Binder design against an Excalibur calcium-binding domain-containing protein

The target was the Excalibur calcium-binding domain-containing protein of Rhodovulum sulfidophilum: MRHRAILLACLFAAACAPATPPAPNHAPLTLAYAEADSEKLWELQATTTDSLQLLMVEAELGSRGQFASGDRYLGSRSRSSVGAYRYARSEPSLNDRNCADFPSSASVQRFFLSAGGPGFDPHGLDRDGDGNACEWGTNLREIYATRTPPVRVAPRVESRCYVGPRGGTYTITASGYKDYDGC

The starting minibinder was: QPSMEELLRRYRAFNRKMGRKNRSFERRLRRALAEGKITREQAKERRRRFRRRMMEENDAFNASQ

Co-folded model of the target and the binder:
Amino acid sequence: MRHRAILLACLFAAACAPATPPAPNHAPLTLAYAEADSEKLWELQATTTDSLQLLMVEAELGSRGQFASGDRYLGSRSRSSVGAYRYARSEPSLNDRNCADFPSSASVQRFFLSAGGPGFDPHGLDRDGDGNACEWGTNLREIYATRTPPVRVAPRVESRCYVGPRGGTYTITASGYKDYDGC
Amino acid sequence: QPSMEELLRRYRAFNRKMGRKNRSFERRLRRALAEGKITREQAKERRRRFRRRMMEENDAFNASQ
């Protein structure tokens, strides 16, 4: 009976996703970038003279999964700031435990910027005060490391251990997948 | 309805203000600790209250745009 095989009910079951992370604060500026076309965001990434705009635009692009566009890539103009102390933070007792609440480093960076970052870090997400929350700075360095000439270079993912949002350790395979058995 | 450039200008100014307030607070707190005027537990409580006030200020800023 075709009526009894109505798989529309399976759509409800398929919509039962795991618990979602905390929603980011929706600053009007962050919302404006979320509504902008990717082409406009990449144009700003390439041309802006404002370091704050660069942070916000790259966080939005990364949240879309867009790490490169032609010769442009995330971190290409901000790489030197990674690990460079710029913003006063509290003593080392600040802990990045909230990093595990987010599905990606791009999403935590976007949240951090909406929550008062980079100048204010109420959640302790930018421990070294460089303006890059959690693993975001590490991911920018990895993007740079993979921007080699078209000729392939030997994969280096097995030589680097990462800590995921939930505290698990992993390596990144040559195809870009996380390998939680690699550490 | 403010342009993206005006929203950026407002956020930059607000972010600088929040950064200045945070630096000033931490400088005063560290001095009070070093001079023995407060305990580590009192410093922890002052940071918690300061963080709450700053989060409220940030929320008010976002809502006012």
């Amino acid at each position: 009976m075709r009526h009894r095989a109505i798989l529309l009910a399976c759509l409800f079951a398929a919509a039962c996703a795991p618990a979602t992370p905390p929603a980011p604060n929706h600053a009007p500026l962050t919302l404006a970038y979320a509504e902008a076309d990717s082409e406009k965001l990449w144009e700003l990434q390439a041309t802006t003279t404002d370091s704050l705009q660069l942070l916000m635009v790259e966080a939005e692009l990364g949240s879309r999964g867009q790490f490169a566009s032609g010769d442009r890539y995330l971190g290409s103009r901000s790489r030197s700031s990674v690990g460079a102390y710029r913003y006063a933070r509290s003593e080392p007792s600040l802990n990045d435990r909230n990093c595990a609440d987010f599905p990606s480093s791009a999403s935590v960076q976007r949240f951090f910027l909406s929550a008062g970052g980079p100048g204010f870090d109420p959640h302790g997400l930018d421990r070294d005060g460089d303006g890059n929350a959690c693993e975001w700075g590490t991911n920018l360095r990895e993007i740079y490391a993979t921007r080699t000439p078209p000729v392939r270079v030997a994969p280096r993912v097995e030589s680097r251990c990462y800590v995921g949002p939930r505290g698990g350790t992993y390596t990144i395979t040559a195809s870009g997948y996380k390998d939680y058995d690699g550490c | 309805q403010p342009s993206m450039e005006e929203l950026l200008r407002r956020y930059r100014a607000f972010n600088r203000k929040m950064g200045r307030k945070n630096r000033s607070f931490e400088r005063r707190l560290r001095r009070a600790l070093a001079e023995g005027k407060i305990t580590r537990e009192q410093a922890k409580e002052r940071r918690r209250r300061f963080r709450r006030r700053m989060m409220e200020e940030n929320d008010a800023f976002n809502a006012s745009q």

All structures and effects here were computed, and none was confirmed by experiment.

1. The first mutant combined L8F, Y11F and N15Y in the binder's first helix. L8 had packed against target L29, D50, L52 and Q53. Y11 had touched target L29 and L52 and hydrogen-bonded to the backbone of L113 and G117, while N15 had bonded to the backbone of G116, G117 and G119. The predicted effect was strongly negative, and the starting design remained the running best. No reliable pose emerged, so the loss could not be traced to a particular mutation.

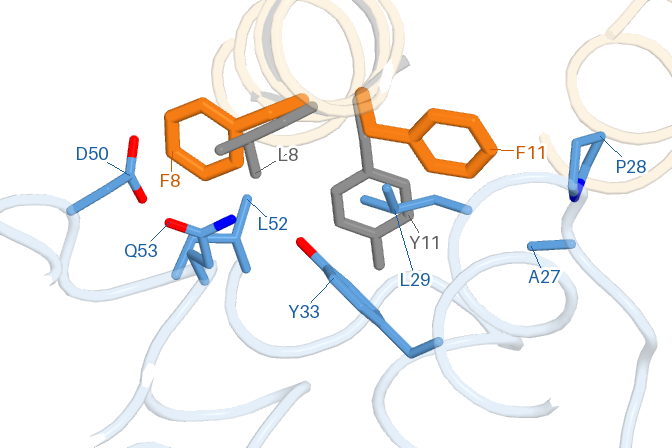
L8F and Y11F laid onto the earlier pose near target L29, D50, L52 and Q53, with old side chains gray, new ones orange and target residues blue. Here and below, any dashes link polar atoms that lie close in one sampled model; the description keeps to bonds found in a majority of the models.

2. N22F and E26P lay further along that helix, where N22 had grazed target A88 and E26 had hydrogen-bonded to target S90. The pair was predicted to be very harmful, with no dependable placement of the binder. Proline lacks a backbone amide hydrogen and may have disrupted the helix, although its effect was not isolated.

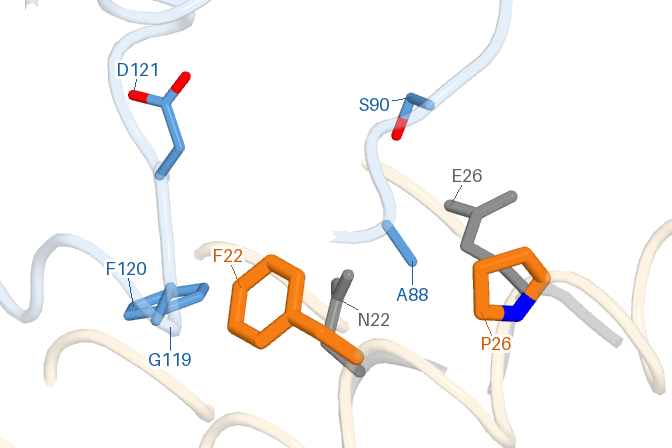
N22F and E26P superposed on the earlier pose beside target A88, S90 and F120.

3. N58S altered the second helix and Q65H the binder's tail. N58 had hydrogen-bonded to the backbone of target S114, and Q65 had rested on target P28. Together they had a large negative predicted effect and left the pose uncertain. Serine, being shorter, may have been unable to reach that backbone.

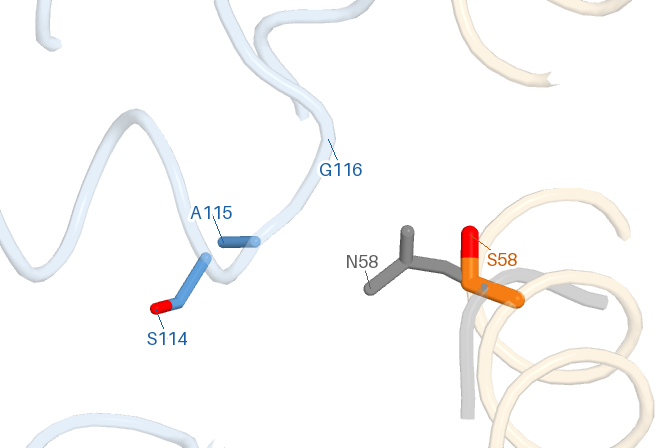
N58S overlaid on the earlier pose near target S114, A115 and G116.

4. L7F and Y11E replaced the leucine on target P28 and L29 and the tyrosine on target L29 and L52. This mutant was predicted to be highly harmful, and no trustworthy complex formed. Burying a carboxylate among leucines is costly, which makes E11 a plausible cause, though F7 may have contributed.

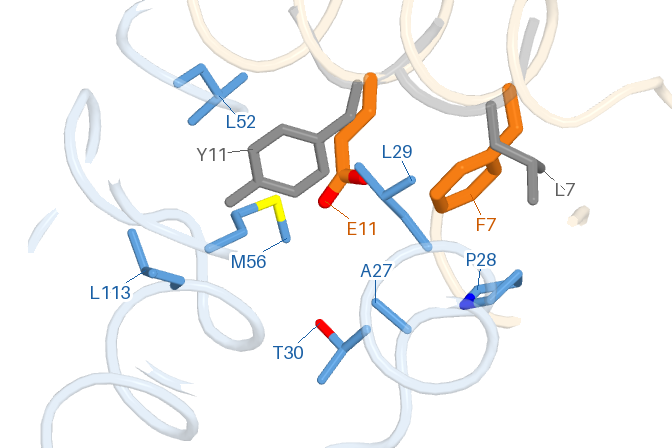
Y11E and L7F laid onto the earlier pose around target P28, L29 and L52.

5. Next came E26D and R30F. E26 had bonded to target S90, whereas R30 had only brushed target R89, S90 and E91. The predicted effect was sharply negative, and the binder found no convincing position. Aspartate keeps glutamate's charge but has less reach and favors helices less, and either difference could have mattered.

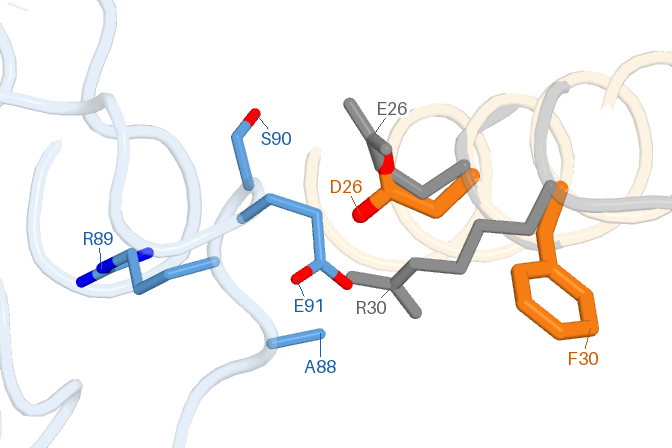
E26D and R30F superposed on the earlier pose beside target R89, S90 and E91.

6. R47G, D59M and N62L all fell in the second helix. R47 and D59 had made marginal contact with target E91 and N25, respectively. N62 had packed on target A27 and P28 and hydrogen-bonded to the S114 backbone. The combination was predicted to be severely harmful, without a credible pose. Glycine may have loosened the helix, and a leucine side chain cannot supply that hydrogen bond.

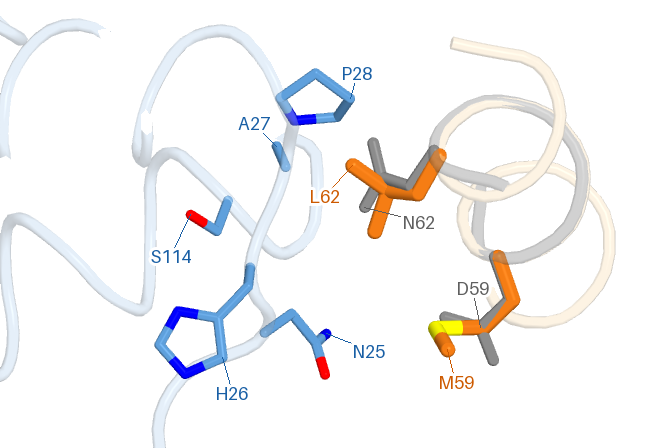
N62L and D59M overlaid on the earlier pose near target N25, A27, P28 and S114.

7. With L7W, L8S and E26N, this mutant changed both leucines that had packed on target L29, along with the glutamate bonded to target S90. Its predicted effect was strongly negative. In a shifted pose, W7 touched target L29 but not P28, S8 hydrogen-bonded to target Y33 and Q53, and N26 only skimmed S90 and E91. Binder M4 also left target A32. The new polar bonds apparently did not make up for the lost packing.

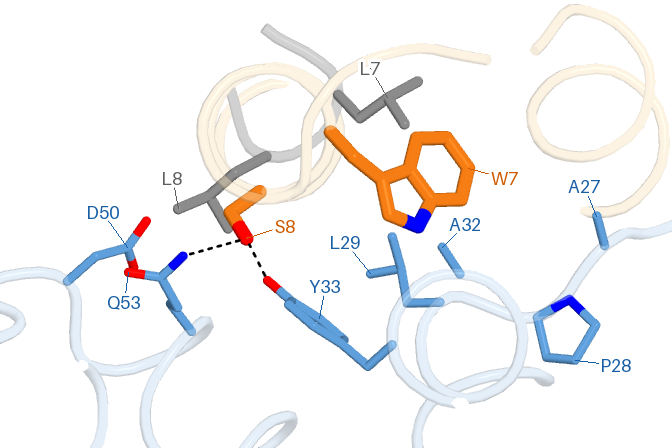
L8S and L7W among target P28, L29, Y33 and Q53.

8. Y11F, F14D and R51H were made together. Y11 had touched target L29 and L52 and bonded to the target backbone, F14 had lacked a steady contact, and R51 had packed on target P122 and bonded to its backbone. The mutant was predicted to be helpful and became the running best, carrying all three mutations forward. F11 gave up the hydrogen bonds but added target M56, while D14 still had no steady partner. H51 nestled among target P92, S93, L94, F120 and P122 and hydrogen-bonded to S93. Binder M18 also gained target G116 and binder R47 gained S93, though binder R23 lost A88. The compact histidine ring probably suited this partly polar loop surface, but the credit could not be divided.

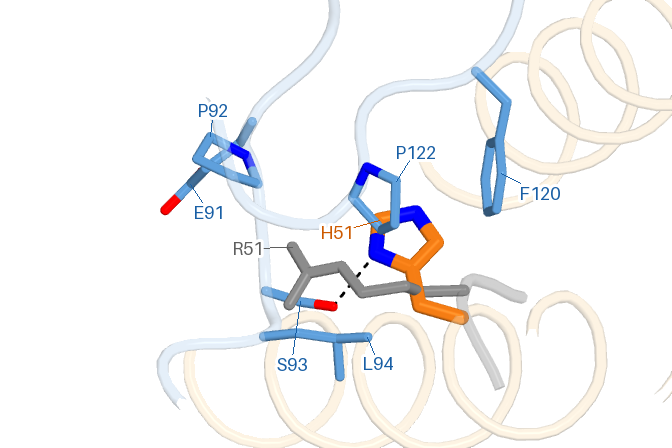
R51H among target P92, S93, L94, F120 and P122.

9. F11Y restored the original tyrosine, and N22K accompanied it. In the running best, F11 had packed on target L29, L52 and M56, and N22 had bonded to target S90 and touched F120. The predicted effect was very negative, with no reliable pose. Since the starting design had accommodated tyrosine, suspicion fell more on the long, charged lysine, without proof.

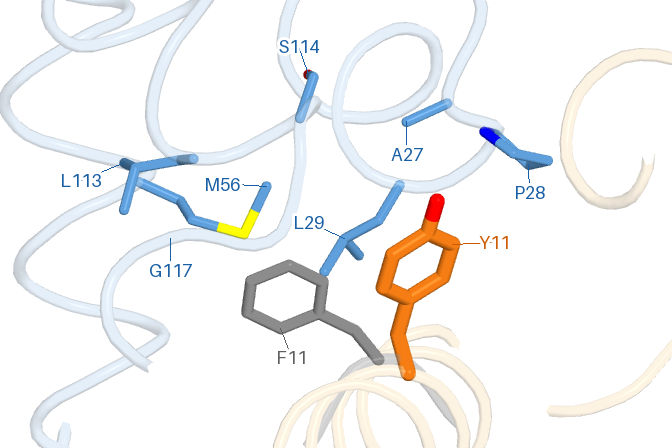
F11Y laid onto the earlier pose near target L29, M56, L113 and G117.

10. N22F, N58L and Q65F exchanged amides for hydrophobic side chains. N22 had bonded to target S90, N58 to the target S114 backbone, and Q65 had touched target P28. These mutations were predicted to be harmful. F22 spread over target A88, R89, S90 and F120, L58 touched A115, and F65 stayed on P28. Both hydrogen bonds disappeared, however, as did binder R47's salt bridge to target E91 and binder M55's contact with target H123. The added packing seemingly failed to repay these losses.

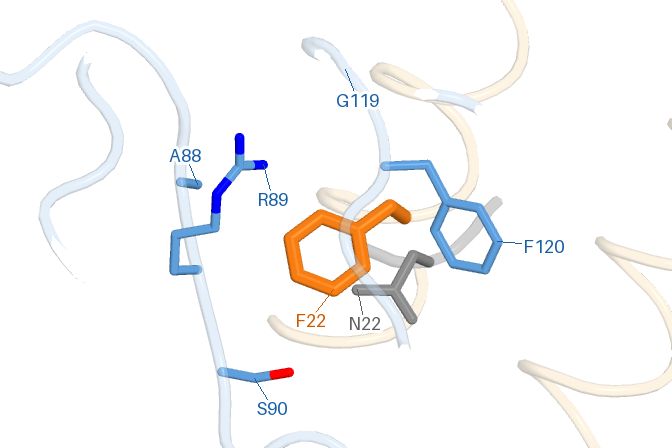
N22F beside target A88, R89, S90 and F120.

11. L7V, L8K and H51I involved both helices. L7 had packed on target P28 and L29, L8 on L29, D50 and Q53, and H51 on the loops around S93 and F120. A large negative effect was predicted, and the binder's placement was unresolved. Lysine brought charge beside target L29, valine shortened a packing side chain, and isoleucine could not replace histidine's bond to S93, so any of them might have contributed.

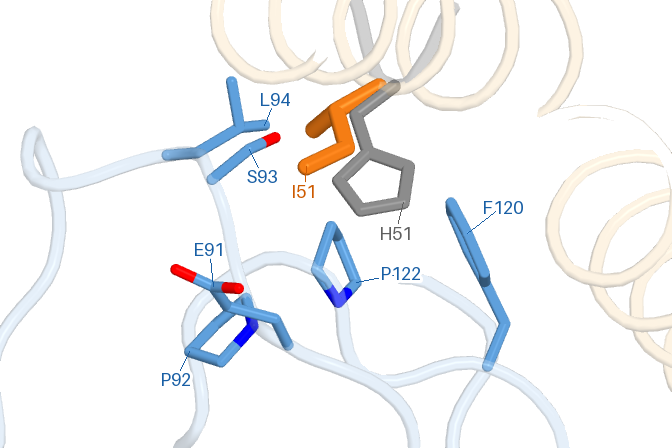
H51I superposed on the earlier pose among target S93, L94, F120 and P122.

12. E26D returned, now with K44Q and R52D. E26 had rested on target S90, while K44 and R52 had grazed target E91 and L94, respectively. The set was predicted to be very harmful and gave no dependable pose. Such light contacts explained little, though trading positive charge for negative near the acidic E91 may have been unfavorable.

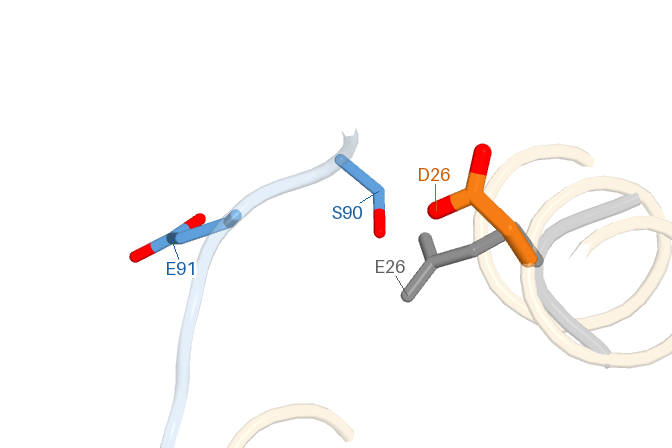
E26D overlaid on the earlier pose beside target S90 and E91.

13. K44M and R47E replaced basic residues near target E91. K44 had hardly met it, but R47 had formed a salt bridge with it and also contacted target S93. The predicted effect was heavily negative. The binder adopted a different pose, with E47 hydrogen-bonded to target S90 and M44 lacking a steady contact. Repulsion between binder E47 and target E91 was a likely factor.

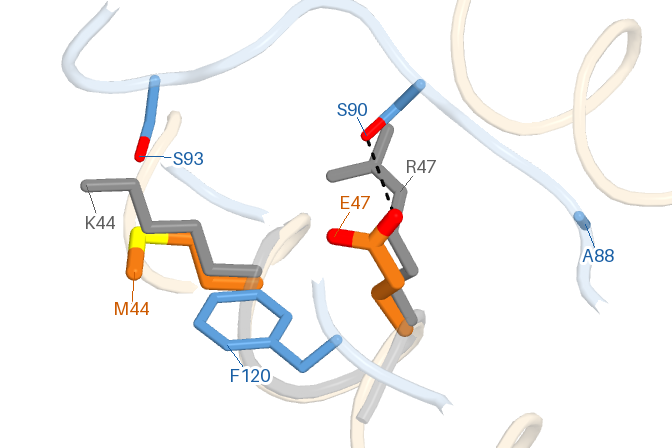
R47E and K44M near target S90 and S93, with the old binder laid onto the new pose.

14. L8F and N15Y were tried on the running best, where L8 had touched target L29, D50 and Q53, and N15 had bonded to the backbone of target G116, G117 and G119. The predicted effect was positive, and this mutant became the running best. F8 added target L52 and M56. Y15 packed on L52 and the loop from G116 to G119, keeping a bond to the G119 backbone. Binder F11 gained target S114, while binder N22 lost its bond to S90 and binder R47 its bonds to E91 and S93. Glycines leave the backbone exposed, which probably gave the tyrosine ring a surface to lie on. This design differed from the first mutant only by F14D and R51H, so the aromatic residues appeared to depend on one or both.

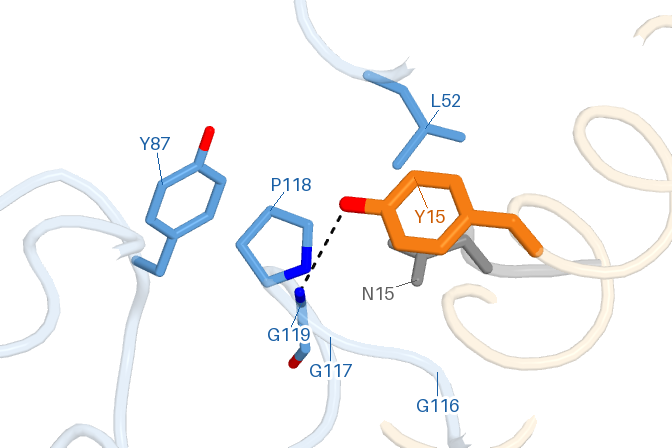
N15Y beside target L52 and the loop from G116 to G119.

15. N22H and M55Y changed the asparagine touching target F120 and the methionine packed on target A115 and H123. The pair was predicted to be extremely harmful, and no credible complex resulted. Rigid tyrosine may have fitted poorly where flexible methionine had lain, but H22 could equally have been responsible.

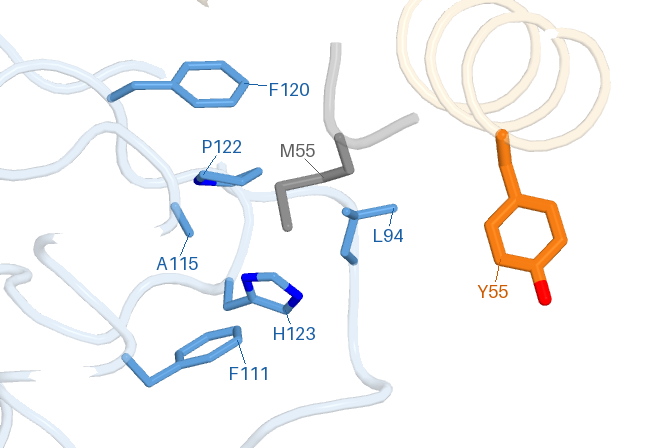
M55Y laid onto the earlier pose near target A115, F120, P122 and H123.

The best design overall was mutant 14, carrying L8F, Y11F, F14D, N15Y and R51H. It had a confidently modelled interface and was predicted to be a large improvement on the start.

Its sequence was: QPSMEELFRRFRADYRKMGRKNRSFERRLRRALAEGKITREQAKERRRRFHRRMMEENDAFNASQ

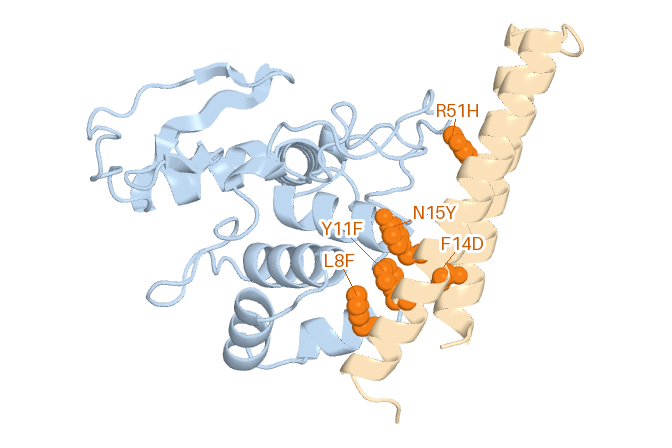
The final complex, with the target pale blue, the binder pale orange and side chains that differ from the start as orange spheres.

The predictions favored a hydrophobic face on the first helix, with binder M4, L7, F8 and F11 covering target P28, L29, A32, Y33, L52 and M56, and binder R12 pairing with target D50 at the edge. They favored tyrosine at binder position 15 against the glycine-rich loop, in a design that also had D14 and a histidine at 51 bonded to target S93. Binder M18, N22, H51 and M54 surrounded target F120, and binder M55 covered A115 and H123. Polar side chains were retained at binder E26 and N58, bonding to target S90 and the S114 backbone, and at N62 and Q65, resting on A27 and P28.

The predictions argued against polar or charged replacements at binder positions 8 and 11, an acid at 47 near target E91, and substitution of N22, E26 or N58. Because every mutant combined mutations, these cautions applied most firmly to the combinations tried.